Student: The target is the ribonuclease P protein component from Bacteria candidate phyla: MIAKKHRFYGQGGIRYINRKGSTVRGSLFTVRYVPNKRPASYRAAVVVSKKVTKSAPKRNRIRRRLYELMRTEMGARVLGYDIVIIVFSDKLATMPPQELKAHLSEVLAQVGATS

The starting nanobody, numbered sequentially along its chain, is: QVQLVESGGGPVEAGGSLRLSCAASGRTDEIDLMAWFRQAPGKEREFLSVLFWSDGATSIADSVKGRFTMSRDPAKITVYLQMNGLKPEDTAVYYCAAFELPDDGDSDDGDDEMDWGQGTQVTVSS

This is the structural model for those sequences.
Amino acid sequence: MIAKKHRFYGQGGIRYINRKGSTVRGSLFTVRYVPNKRPASYRAAVVVSKKVTKSAPKRNRIRRRLYELMRTEMGARVLGYDIVIIVFSDKLATMPPQELKAHLSEVLAQVGATS
Amino acid sequence: QVQLVESGGGPVEAGGSLRLSCAASGRTDEIDLMAWFRQAPGKEREFLSVLFWSDGATSIADSVKGRFTMSRDPAKITVYLQMNGLKPEDTAVYYCAAFELPDDGDSDDGDDEMDWGQGTQVTVSS
């Protein structure tokens, strides 16, 4: 769904962001992020725990919906950062598209707001 | 293996407060985050709060924002849930969870190997 250049492959990138990154708090999901050295690029991952829902189709739907928003609309808002979106609500699988977009936009607008 | 033990539940009057604790033991050096969930009778398990172990950052669900606060004691690998202004609808079994995040961008690998605690009952009387 998201382009290959925007994905994390190998070598503990998600672990690094979790351990060294900053947090943007959201009610349904949380974003952790780090600056990267590429002001025209970003990487993103979506993590959905089995503790949120045991339904793999629901977890996959949440990931697909969020990656699609990153690909089509939201990636430009996080250029210069690598991010991990950590999901804690299965409501993201079925909520109306406009509502999902609003939640993600609100959270991503805060990436890099402090420094 | 990580072992989680919740405590601090019990009966409480509406408007009252309780502080729940969850102590982690075993292989705790791999915990990336700890979370509180609850399950009321006949309902699905509900997310309440998460704490990121590396810096203590927290997030809390809208349903309890302003009333519940999550915190930690980093010396003991222990998290707390402070619950104020309790209501009968807060009656539930409260569960602690801990888990390790994945190492790579393939987030569907099922890397959540950590268990739940046994749960602690909170009963709020009207």

Tutor: All structures and outcomes here are computed predictions, with nothing measured in a lab.

Student: Is the D55T, A97L, P102F variant predicted to bind more strongly than the starting sequence?

Tutor: No, far more weakly. Originally, CDR2's D55 forms a salt bridge with target R32, while CDR3's A97 and P102 rest against target K51 and V47. The variant has no reliable pose, so no single substitution can be blamed.

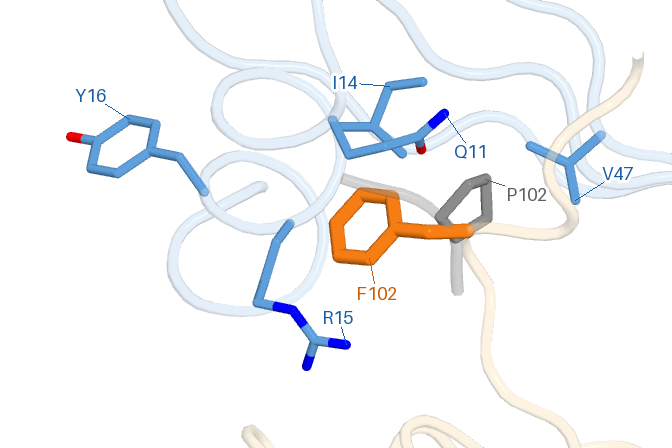
P102F near target I14, R15 and V47, with the old side chain gray, the new one orange and target residues blue. The close-ups each come from a single predicted structure, whose polar contacts are dashed; only those that persist from model to model count as bonds in the text.

Student: Say we engineer A57G into CDR2. Gain, loss, or no real change?

Tutor: A predicted loss. Alanine lies against target T23, whereas glycine only grazes target R25. Losing the methyl group probably removes useful packing and loosens the loop.

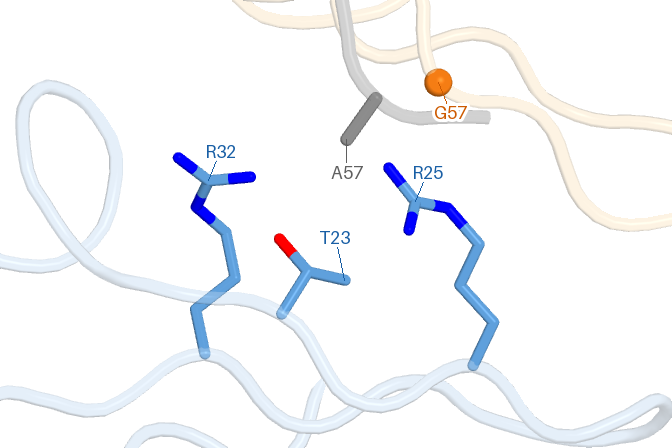
A57G near target T23, R25 and R32.

Student: With M114Y in CDR3, is binding tightened or loosened?

Tutor: Neither, by the prediction. Methionine only brushes target K51, and tyrosine finds no lasting partner. Binder L101 and D111 pick up target I14 and K50, without evident benefit.

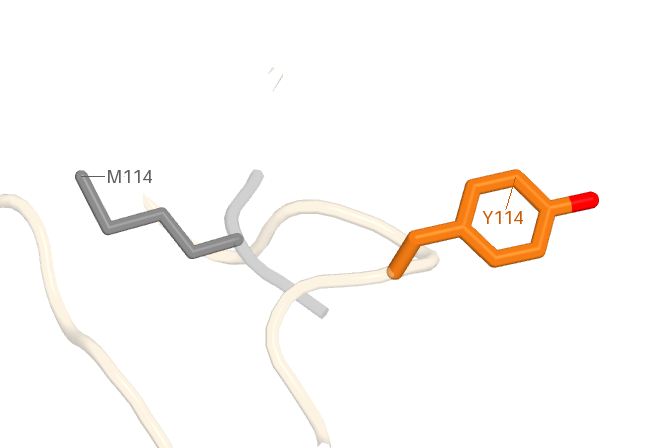
M114Y, with the old binder laid onto the new pose and no target residue close enough to draw.

Student: How do D32Q, S59A, F99D and D104E together affect recognition?

Tutor: Predicted recognition suffers greatly. In the parent sequence, CDR1's D32 pairs with target R19, and CDR2's S59 hydrogen-bonds to target T30. In CDR3, F99 lies against target S49 and K51, and D104 against target G10. The variant cannot be placed with confidence, leaving the individual effects unknown.

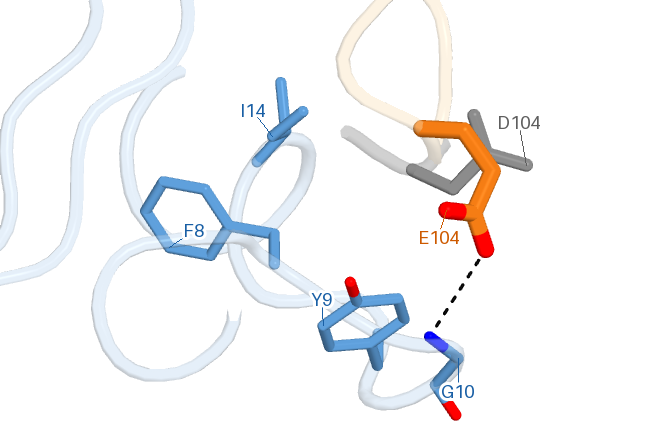
D104E near target F8, Y9, G10 and I14.

Student: Evaluate A57P: better binder, worse binder, or equivalent?

Tutor: Equivalent, as modelled. Proline keeps alanine's contact with target T23, which suggests a compact side chain suffices. Binder L101 gains target I14, while binder S54 loses its hydrogen bond to target R32.

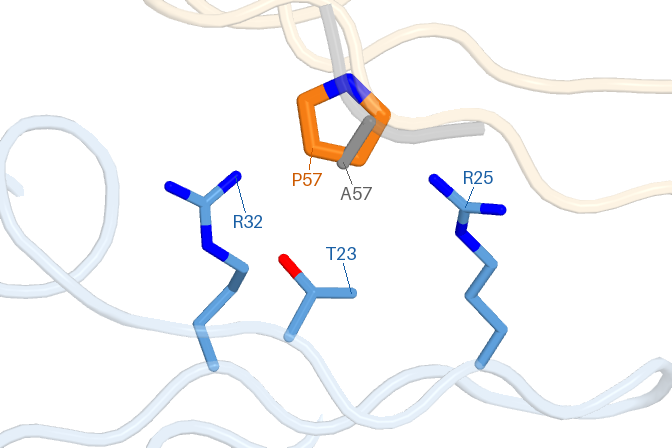
A57P near target T23, R25 and R32.

Student: Is the T58Y variant a stronger binder than the parent sequence?

Tutor: No, it is predicted to be equivalent. This CDR2 position hydrogen-bonds to target R25 through its backbone, which tyrosine does equally well.

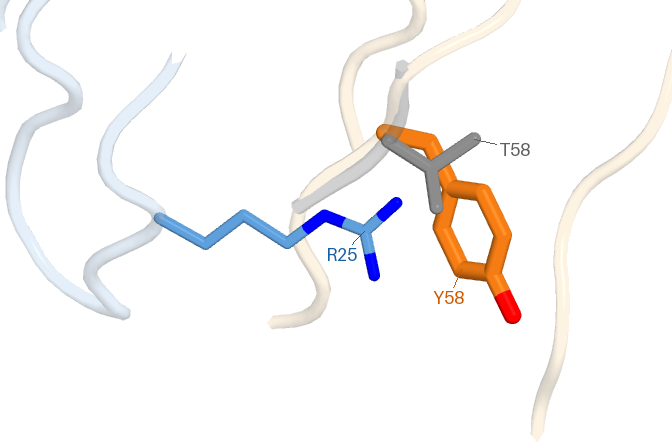
T58Y beside target R25.

Student: Say we introduce A57T, E113D and M114D. Gain, loss, or no real change?

Tutor: A predicted gain, making this the parent sequence. T57 keeps the contact with target T23. In CDR3, position 113 goes from no stable contact to skimming target K50, K51 and K54, while 114 loses its faint touch on K51. Binder L101 gains a backbone hydrogen bond to target R15. Extra negative charge may suit this basic target, but no substitution is isolated.

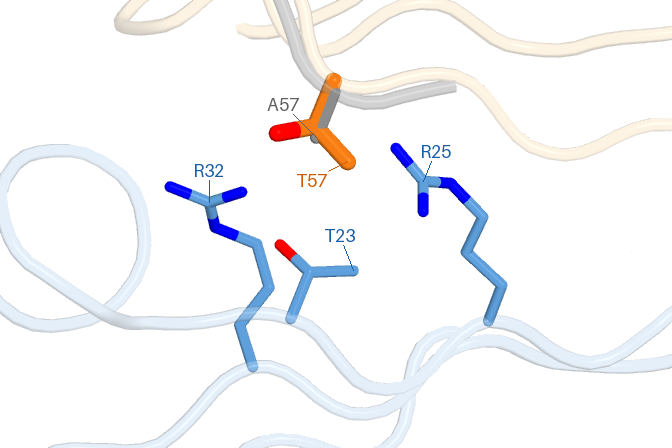
A57T near target T23, R25 and R32.

Student: With F52H in CDR2, is binding tightened or loosened?

Tutor: Tightened, by the prediction, so H52 is carried forward. Phenylalanine lies against target T30, R32 and I86. Histidine sits against T23 and R32 and hydrogen-bonds to T30, so a polar ring seems to suit these polar neighbours. Binder D55 also gains a hydrogen bond to T23, and binder L101 reaches I86 while releasing target R15.

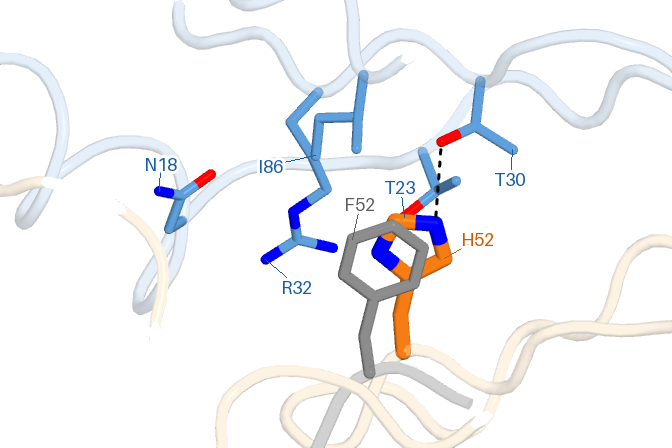
F52H among target N18, T23, T30, R32 and I86.

Student: What does D106Y in CDR3 do to recognition?

Tutor: Predicted recognition is essentially unchanged. Aspartate has no consistent partner, whereas tyrosine nestles against target M1, R7, F8, A45 and Y67 and hydrogen-bonds to the backbone of F8 and A44. The contacts don't explain why this brings no gain.

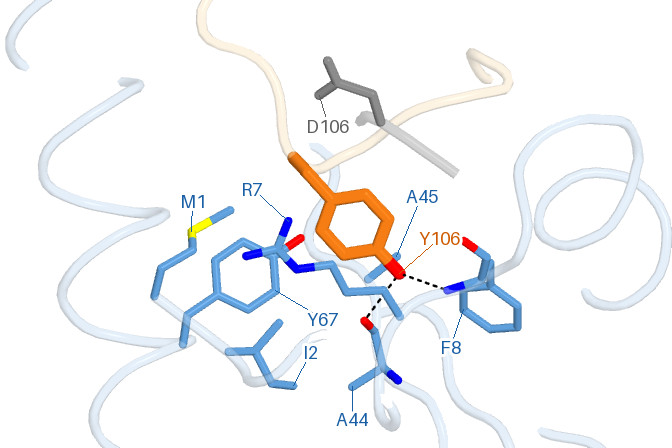
D106Y among target R7, F8, A44, A45 and Y67.

Student: Evaluate T57R, T58Y, P102Q and G105V together: better, worse, or equivalent?

Tutor: A far worse binder, as modelled. R57 abandons threonine's contacts with target T23 and R25, and Q102 gives up proline's with target V47. Y58 keeps its backbone bond, and V105 settles against target I14, which glycine only grazes. Binder H52 and D55 also lose T23. Disruption around T23 and V47 is a plausible cause.

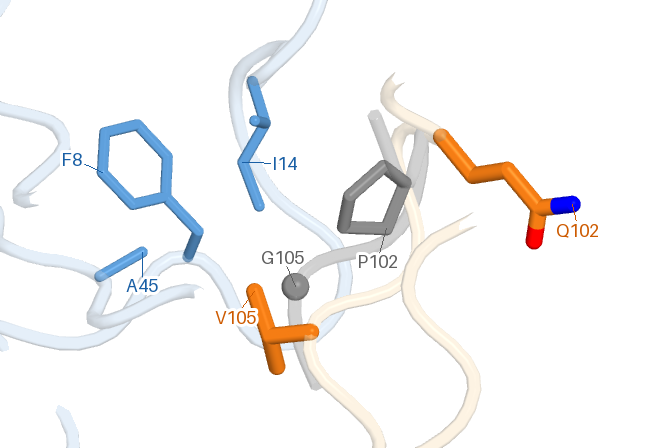
G105V and P102Q with target F8, I14 and A45, the old binder laid onto the new pose.

Student: Is the S54A, S59W, A97F, P102R variant a stronger binder?

Tutor: No, it is predicted to be much weaker. A54 lacks serine's hydrogen bond to target R32. W59 shifts its hydrogen bond from the backbone of target G26 to that of S27 and reaches target F88, while F97 stays against target K51. R102 leaves target V47 and adds positive charge near a basic surface. Any of these could contribute.

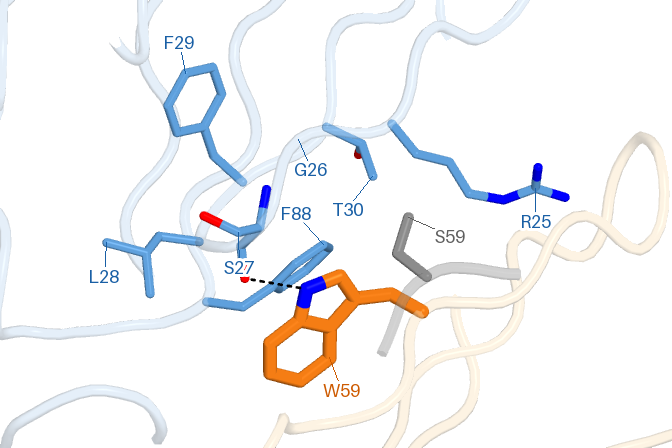
S59W near target R25, G26, S27 and F88.

Student: Say we make V50W, T58Y and S107W. Gain, loss, or no real change?

Tutor: A predicted loss. In CDR2, W50 adds target I86 to valine's contact with target F88, and Y58 keeps its backbone bond. In CDR3, W107 trades serine's light touch on target R63 for V47 and S49. However, binder H52 loses target T23 and T30, and binder D55 loses T23, so the added bulk may displace CDR2.

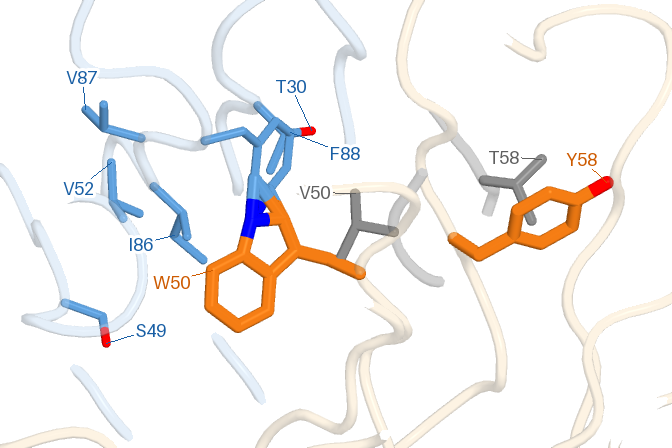
V50W and T58Y with target T30, I86 and F88.

Student: With G105P in CDR3, is binding tightened or loosened?

Tutor: Tightened, in the model, and P105 joins the parent sequence. Glycine hardly reaches target I14, whereas proline fits against I14 and A45 and makes a backbone hydrogen bond to target R63. Its ring probably covers this nonpolar patch while steadying the loop.

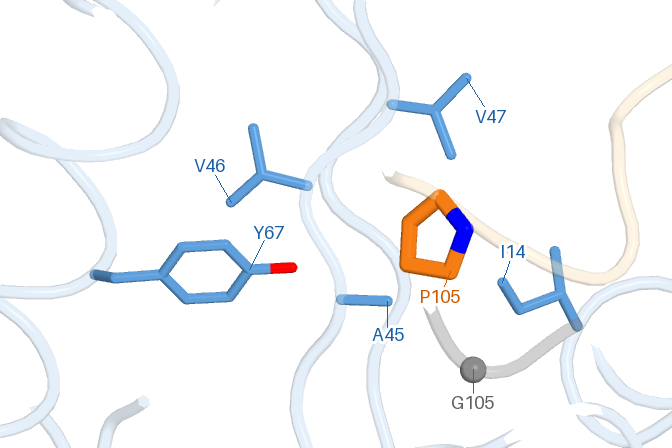
G105P near target I14, A45 and V47, the old binder laid onto the new pose.

Student: How do S54N, D106Y, S107D and D108Q affect recognition?

Tutor: Predicted recognition improves, and all are carried forward. N54 keeps serine's hydrogen bond to the backbone of target N18 but drops R19 and R32. Y106 turns glancing contacts into a fit against target R7, F8, A45 and Y67, while 107 stays unengaged. Q108 exchanges salt bridges with target R59 and R63 for hydrogen bonds to R63 and the backbone of V46 and V48, and binder D109 takes up R59. D106Y alone is neutral in an earlier parent sequence, so it cannot simply be credited here.

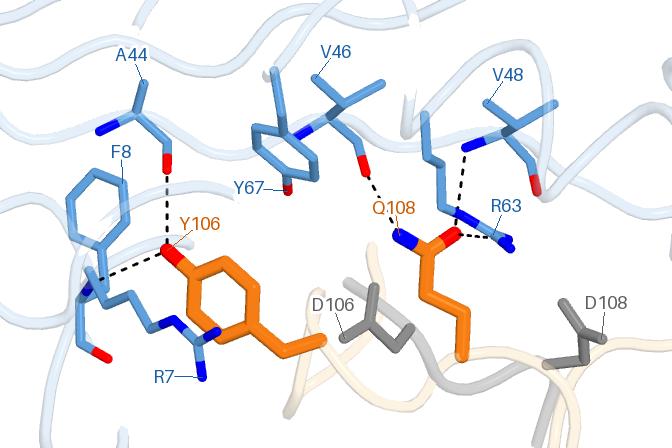
D106Y and D108Q among target R7, F8, V46, V48, R63 and Y67.

Student: Evaluate S59D: better binder, worse binder, or equivalent?

Tutor: Far worse, as predicted. Aspartate keeps serine's contacts with target R25 and G26 and even adds a salt bridge to R25. Yet in CDR3, D112 loses a backbone hydrogen bond to target K50, and D114 loses K50 and K54. The local contacts don't explain the drop, though the whole binder may shift.

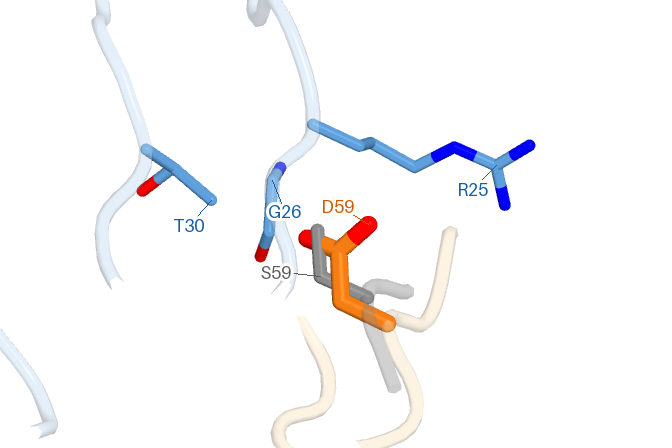
S59D near target R25, G26 and T30.

Student: Which design is best overall?

Tutor: The one carrying F52H, S54N, A57T, G105P, D106Y, S107D, D108Q, E113D and M114D. It has a confidently modelled interface and is predicted to bind far better than the start: QVQLVESGGGPVEAGGSLRLSCAASGRTDEIDLMAWFRQAPGKEREFLSVLHWNDGTTSIADSVKGRFTMSRDPAKITVYLQMNGLKPEDTAVYYCAAFELPDDPYDQDGDDDDDWGQGTQVTVSS

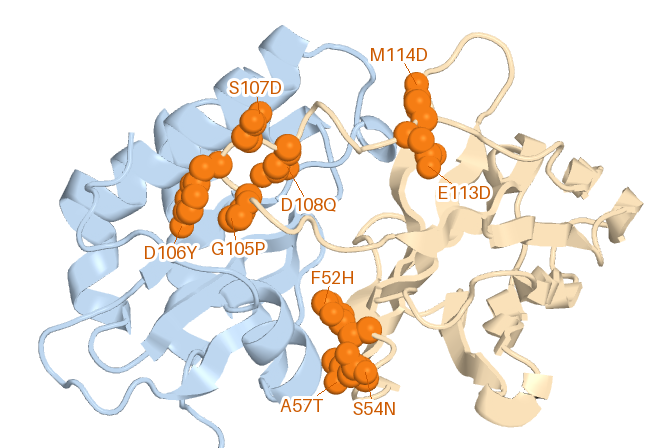
The whole final complex, target pale blue and binder pale orange, with side chains that differ from the start as orange spheres.

Student: So what does this target want from a binder?

Tutor: Around target T23, R25, T30 and R32, the predictions favor modest, mostly polar CDR2 side chains: histidine at 52, aspartate at 55, a compact residue at 57 and serine at 59. Position 58 works through its backbone and tolerates tyrosine.

They also favor nonpolar cover, with binder F47, V50 and F99 on target F88, L101 and P105 on target I14, and P102 on target V47. The best design adds Y106 beside target F8 and Y67, Q108 bonding to the target's backbone, and aspartates at 103, 109 and 113 facing target R15, R59, R63 and K51.

They disfavor glycine at 57 and aspartate at 59. Replacing P102 or putting bulky residues at 50, 57 or 59 also looks risky, though that evidence comes only from combined substitutions. An added contact or salt bridge does not by itself improve predicted binding.